Shaping a minibinder against a hake cystatin

The binder covers a patch of cystatin from the hake Merluccius polli where a loop bearing a tryptophan and an arginine lies beside a largely hydrophobic strand and turn. The binder is 63 residues long and meets this surface with two helices.

Target sequence: MIWKTCFLVAALAAGTGLAVMTGGYINATITDPEVQDAMKFALVKHNEGTNDMFLRQVARVIKAEQQLVSGMNYRFTVDLGKTACRKGGVKTECPIHEDPQLAQTYRCTFVVYRHWRGTTSLTSTQCVI

Starting binder: LQELLQMRQQVMDEYNQVAYQVRANPGAPEEQKKELASELKNMKKFLKVLAEQIAIAEAAQNQ

This is the structural model for those sequences.
């Protein structure tokens, strides 16, 4: 409370940066259901697009960001680790291998676009394997 | 700020168009009604996000 009121004068000096931030990426709240849904969408699409016989899961979320457009862009930087679950197999649990040589974890950046009417697409995938 | 207000108006206009379609077509197929209801729900969620961003931009403008 006190620091917010005391810093209002200082915020006037820093206010010029806010106009730039309205159209840029800002941090997303990972626990937000909309952010979670977007991240899961990217993972599903990535698994569908790979030649790997096994599913990957998110091992870590390095960064999650969002940007207002004609809807929302979500940008995720995540580590993906291999599981023992085959694509199309019967799965009850799908944990990432504990052995790093089996998990073969790599880092990807995904961009998911969600139109304000609800249509969703994976618009960018960049992985460092 | 002005871009956010224009976006809000566009989403509100689309919301009203879809809401009118729902009210004007009570006999429409159930699949169409569910899809339109889903679109209204998504637009409402986006309007909440937009309201937060507008409030931030208004606060910055009034400093």
């Amino acid at each position: 409370m006190i620091w917010k009121t005391c810093f209002l004068v200082a915020a006037l000096a820093a206010g010029t940066g806010l106009a730039v931030m309205t159209g840029g990426y800002i941090n997303a709240t990972i626990t937000d259901p909309e952010v979670q849904d977007a991240m899961k969408f990217a993972l599903v699409k990535h698994n569908e697009g790979t030649n790997d016989m096994f599913l990957r899961q998110v091992a870590r979320v390095i960064k999650a960001e969002q940007q207002l457009v004609s809807g929302m862009n979500y940008r995720f930087t995540v580590d993906l680790g291999k599981t023992a679950c085959r694509k199309g197999g019967v799965k009850t649990e799908c944990p990432i291998h504990e052995d790093p040589q089996l998990a073969q974890t790599y880092r990807c950046t995904f961009v998911v676009y969600r139109h304000w009417r609800g249509t969703t697409s994976l618009t960018s995938t960049q992985c460092v394997i | 700020l002005q871009e956010l207000l224009q976006m809000r108006q566009q989403v509100m206009d689309e919301y009203n168009q879809v809401a009118y379609q729902v009210r004007a077509n009570p006999g429409a197929p159930e699949e169409q009604k569910k899809e339109l209801a889903s679109e209204l729900k998504n637009m409402k969620k986006f309007l909440k996000v937009l309201a937060e961003q507008i409030a931030i931009a208004e606060a910055a403008q009034n400093q």

All structures and changes in binding here are computed, not measured. Each trial mutates the running best, which at first is the starting binder.

Trial 1 changes the binder's Gln10 to Met, Met43 to Ile and Leu50 to Tyr. Gln10 rests on the target's Trp116, Met43 on Trp116 and Arg117, and Leu50 grazes Leu68. The binder with these mutations is predicted to underperform the running best by far. No reliable pose emerges, so there are no new contacts to read and no single mutation to blame.

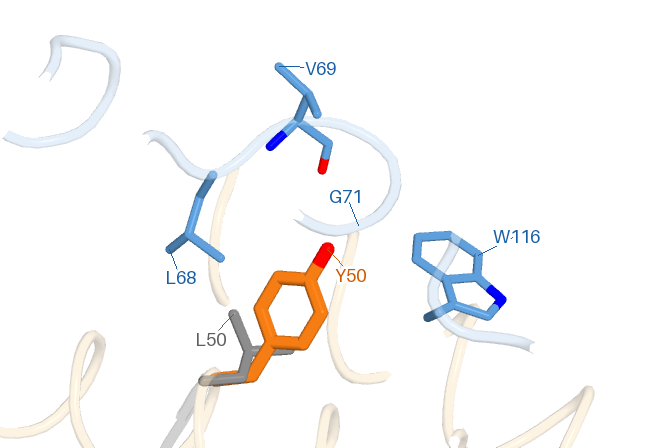
Leu50 to Tyr near the target's Leu68, Val69, Gly71 and Trp116, with the old side chain gray, the new one orange and the target blue. Dashes in these pictures mark polar contacts in a single prediction; the description keeps to bonds found in a majority of the models.

Trial 2 changes Gln53 to Tyr, on the second helix, where the glutamine only brushes the target's Leu68. Taken on its own, the mutation appears to favor predicted binding strongly, and it joins the running best. The tyrosine packs against the target's Ile26 and Leu68 and hydrogen-bonds to Gln66. Its ring probably covers hydrophobic surface that glutamine leaves exposed, while its hydroxyl suits a polar neighbor.

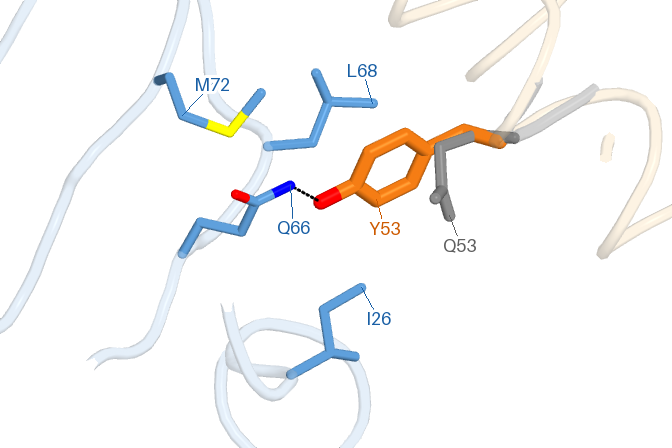
Gln53 to Tyr beside the target's Ile26, Gln66, Leu68 and Met72.

Trial 3 changes Leu4 to Gln, Glu14 to Asp and Glu39 to Gln. Leu4 grazes the target's Leu68. Both glutamates form salt bridges with Arg117, and Glu14 also packs on and hydrogen-bonds to Trp116. Against the running best, the variant roughly ties on predicted affinity and is set aside. Asp14 keeps the hydrogen bond and salt bridge but loses the packing, Gln39 still lies against Arg117, and Gln4 skims Met21 and Leu68. One acid beside the arginine may be enough.

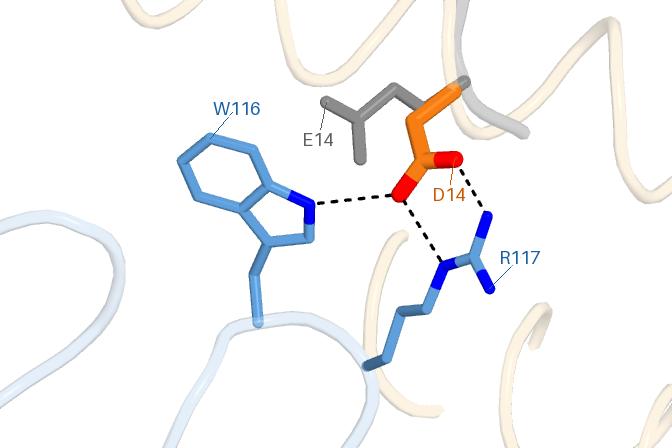
Glu14 to Asp beside the target's Trp116 and Arg117.

Trial 4 changes Ala24 to Gln, at a first-helix position with no steady target contact. In summary, the prediction is a neutral change, and it is not kept. The glutamine finds no partner on the target either, which likely explains the indifference.

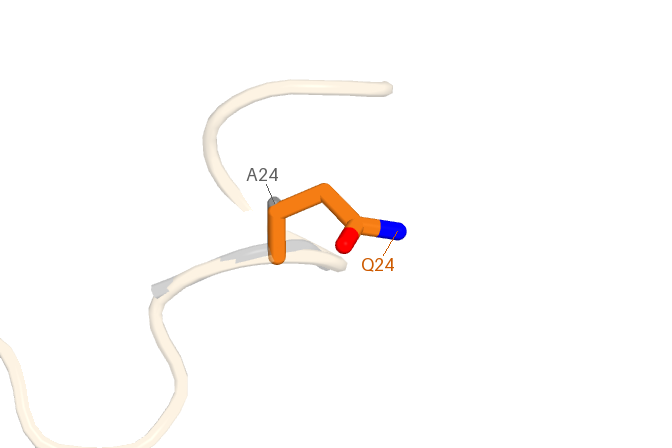
Ala24 to Gln, with no target residue close enough to draw.

Trial 5 changes Gln2 to Glu, Met7 to Leu and Tyr53 to Ala. Gln2 makes no lasting contact, Met7 lies on the target's Leu68 and Trp116, and Tyr53 touches Ile26, Gln66 and Leu68. Carrying these mutations, the binder is predicted to bind far worse than the running best. Its placement becomes uncertain. Losing the tyrosine ring is a plausible cause, though the other two mutations may contribute.

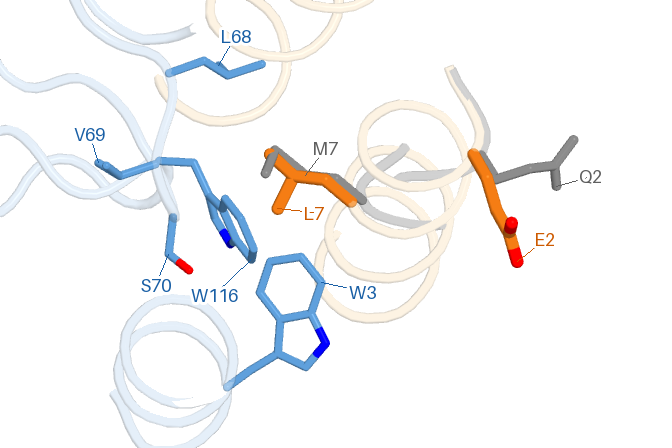
Met7 to Leu and Gln2 to Glu, with the target's Trp3, Leu68, Val69, Ser70 and Trp116.

Trial 6 changes only Met7 to Leu, on the first helix against the target's Leu68 and Trp116. Predicted binding drops, though less steeply than in trial 5, and Met7 stays. Leucine touches the same residues, so the contacts do not explain the loss. Perhaps the flexible, unbranched methionine fits between them more closely.

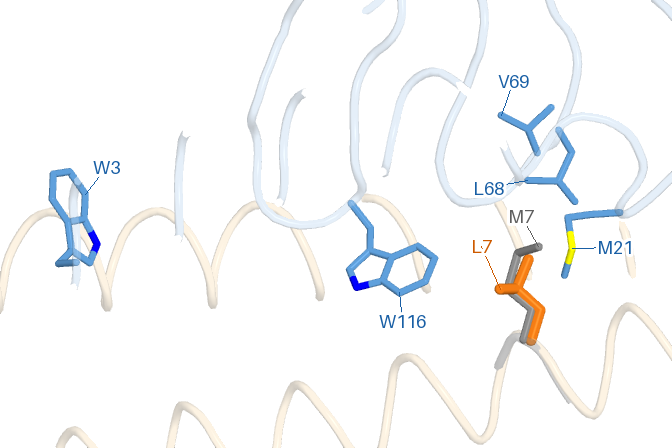
Met7 to Leu among the target's Trp3, Met21, Leu68, Val69 and Trp116.

Trial 7 changes Leu4 to Tyr, Gln10 to Arg and Glu14 to Gln. Leu4 sits lightly on the target's Leu68, Gln10 and Glu14 flank Trp116, and Glu14 pairs with Arg117. This binder is expected to fall far short of the running best. It has no dependable pose. Removing an acid and adding a positive charge near the target's arginine could be unfavorable, but neither change is isolated.

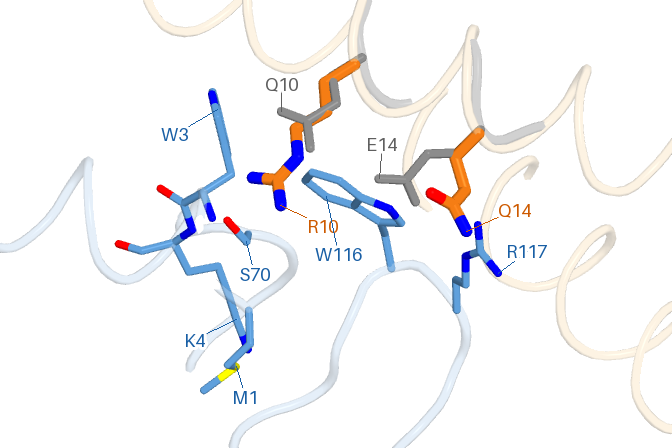
Glu14 to Gln and Gln10 to Arg, with the target's Met1, Trp3, Lys4, Ser70, Trp116 and Arg117.

Trial 8 changes Leu4 to Ile, Met43 to Phe and Tyr53 to Leu. Leu4 and Tyr53 both touch the target's Leu68, with Tyr53 also reaching Ile26 and Gln66. Met43 packs on Trp116 and Arg117 and makes a backbone-to-backbone hydrogen bond with Trp116. Taken together, the mutations appear to disfavor predicted binding heavily. The pose is unresolved. All three new side chains are hydrophobic, which suggests that shape or the tyrosine's hydroxyl matters too.

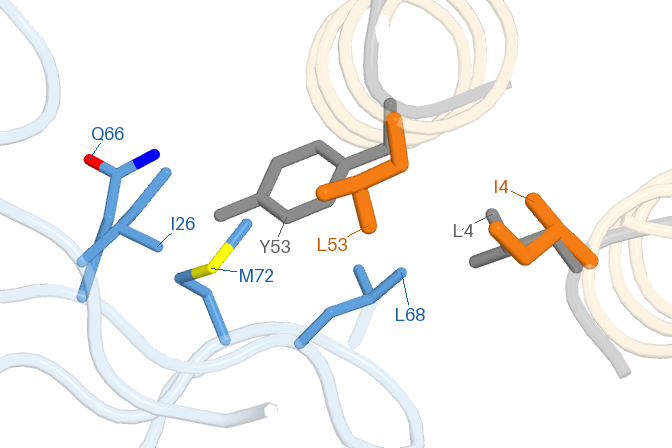
Tyr53 to Leu and Leu4 to Ile, with the target's Ile26, Gln66, Leu68 and Met72.

Trial 9 changes only Glu39 to Gln, where the second-helix glutamate packs on the target's Arg117 and forms a salt bridge with it. Against the running best, the variant about ties on computed affinity, and Glu39 remains. Glutamine keeps the packing and hydrogen-bonds to the arginine. A neutral polar partner seems to serve as well as an acid here.

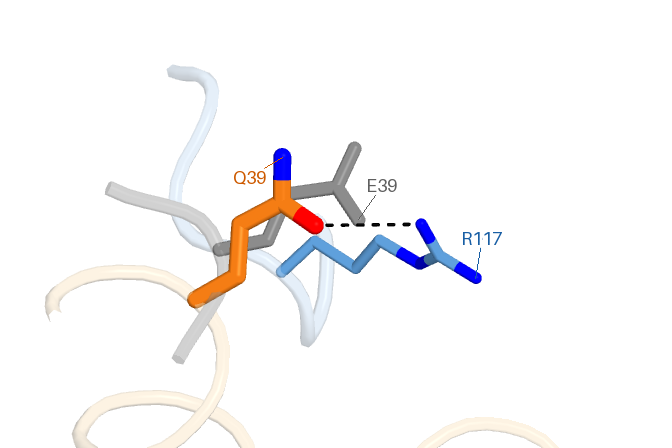
Glu39 to Gln beside the target's Arg117.

Trial 10 changes Glu14 to Pro, replacing the first helix's hydrogen bond to the target's Trp116 and salt bridge to Arg117. In summary, the prediction is a large setback. Proline still touches Trp116 but makes neither polar contact, and the pose shifts. The binder's Met7 moves from Trp116 to Val69 and Ser70, Gln10 leaves the tryptophan, and Met43 loses its backbone hydrogen bond. Proline also disrupts helices, so the cost may reflect more than the missing acid.

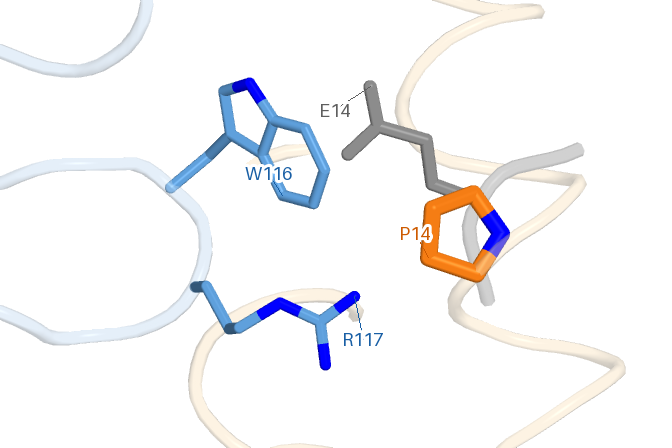
Glu14 to Pro beside the target's Trp116 and Arg117.

Trial 11 changes Glu3 to Trp, Gln10 to Val and Glu14 to Gln. Glu3 has no steady partner, while the other two touch the target's Trp116 and Glu14 also binds Arg117. Carrying these mutations, the binder is modelled to bind much worse than the running best. No trustworthy pose results. As in trial 7, positions 10 and 14 change together, so their effects cannot be separated.

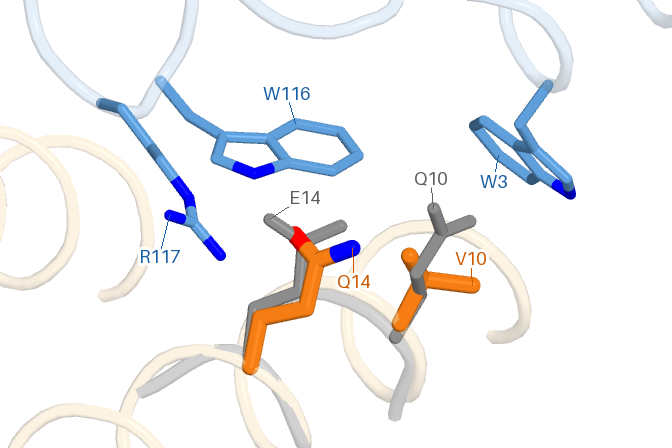
Glu14 to Gln and Gln10 to Val, with the target's Trp3, Trp116 and Arg117.

Trial 12 changes Glu39 to Lys, at the second helix's salt bridge with the target's Arg117. Predicted binding drops sharply. Lysine hardly reaches the arginine, the binder's Glu14 and Met43 lose their hydrogen bonds to Trp116, and Met43 stops packing on Arg117. Since neutral glutamine is tolerated here, repulsion between positive charges is a likelier cause than the lost salt bridge.

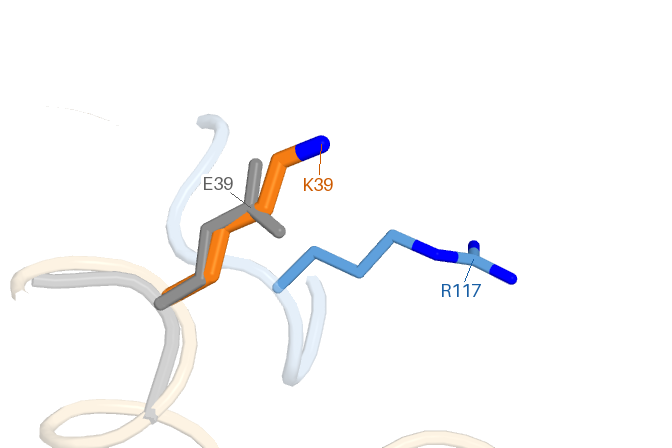
Glu39 to Lys beside the target's Arg117.

Trial 13 changes Leu4 to Tyr, Glu14 to Gln and Met43 to Gln. Leu4 brushes the target's Leu68, while Glu14 and Met43 hold Trp116 and Arg117 from different helices. This binder is predicted to underperform the running best by a wide margin. It cannot be placed with confidence. Every variant with Gln14 so far fares badly, which hints that the acid matters, but each carries other mutations.

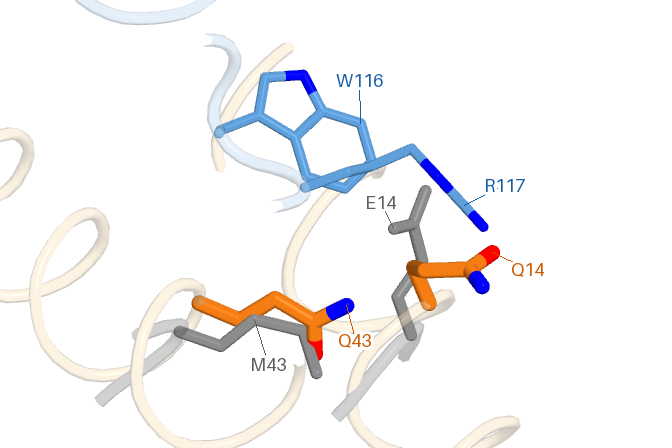
Glu14 to Gln and Met43 to Gln beside the target's Trp116 and Arg117.

Trial 14 changes Leu1 to Ala, Leu4 to Gln and Ser38 to Ala. Leu1 has no steady contact, Leu4 grazes the target's Leu68, and Ser38 grazes Arg117. Taken together, the mutations appear to favor predicted binding, and all three enter the running best. Gln4 packs on Leu68 and hydrogen-bonds to the backbone of Val20, while the alanines add no contacts. The binder's Ile56, Ala60 and Gln61 now settle on the target's Val20, Gly17 and Met21, respectively. This wider footprint may explain the gain. Gln4 cannot take sole credit, especially as it also appears in the tie of trial 3.

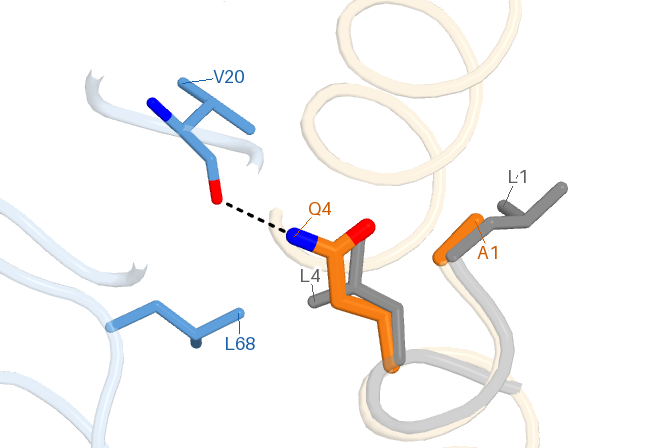
Leu4 to Gln and Leu1 to Ala, with the target's Val20 and Leu68.

Trial 15 changes Tyr53 to Gln, at a position that now packs on the target's Val20, Ile26, Leu68 and Met72 and hydrogen-bonds to Gln66. Against the running best, the variant loses heavily on predicted affinity. Glutamine keeps only Leu68, the pose shifts, and the binder's Ile56, Ala60 and Gln61 lose their new contacts. The ring seems to anchor this end of the second helix, consistent with trial 2.

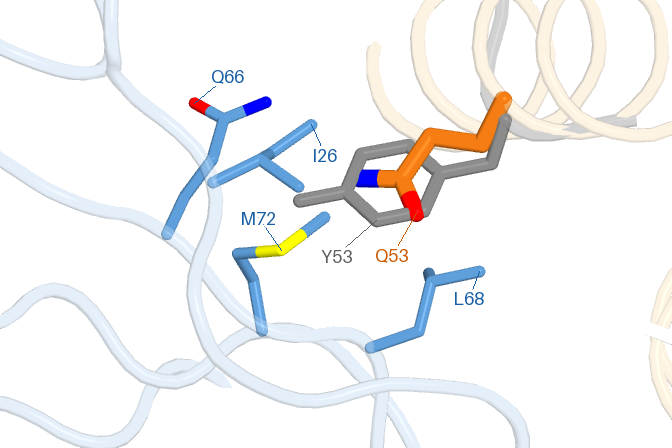
Tyr53 to Gln beside the target's Ile26, Gln66, Leu68 and Met72.

Trial 16 changes Val11 to Met, Glu39 to Asp and Met43 to Trp. Val11 packs on the target's Trp116, Glu39 on Arg117, and Met43 on both. In summary, the prediction is a major setback. There is no convincing pose to inspect. Larger side chains may crowd the target's tryptophan, although the shorter acid could also contribute.

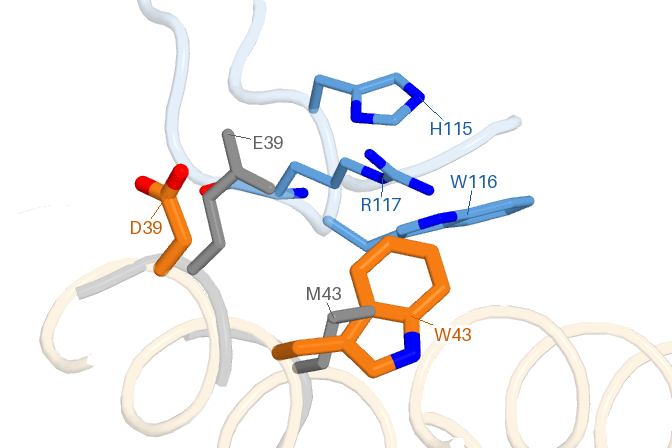
Glu39 to Asp and Met43 to Trp, with the target's His115, Trp116 and Arg117.

The best design overall comes from trial 14 and carries Leu1 to Ala, Leu4 to Gln, Ser38 to Ala and Gln53 to Tyr. It is predicted to bind far better than the starting binder, with a confidently modelled interface.

Final binder: AQEQLQMRQQVMDEYNQVAYQVRANPGAPEEQKKELAAELKNMKKFLKVLAEYIAIAEAAQNQ

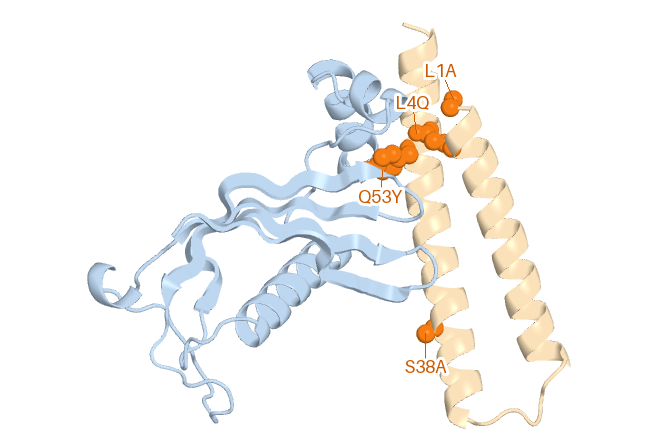
The final complex, with the target pale blue, the binder pale orange and side chains that differ from the start as orange spheres.

The predictions favor a binder that surrounds the target's Trp116 with Met7, Gln10, Val11, Glu14, Met43 and Phe46. Methionine is preferred to leucine at position 7. Met43 looks worth keeping, though its replacements are only tried in combination. Beside the target's Arg117, the predictions favor an acid at position 14 and glutamate or glutamine at 39. The binder's Asn42 hydrogen-bonds to Arg114 and the Arg117 backbone, and Lys45 pairs with Glu34, but neither is tested by mutation.

The clearest preference is for tyrosine at position 53, with a ring for the hydrophobic patch around the target's Leu68 and a hydroxyl for Gln66. Gln4 and the end of the second helix extend the modelled interface onto the target's helix around Val20. The predictions argue against proline at 14, lysine at 39 and glutamine at 53, and suggest caution about changing several of Trp116's neighbors at once.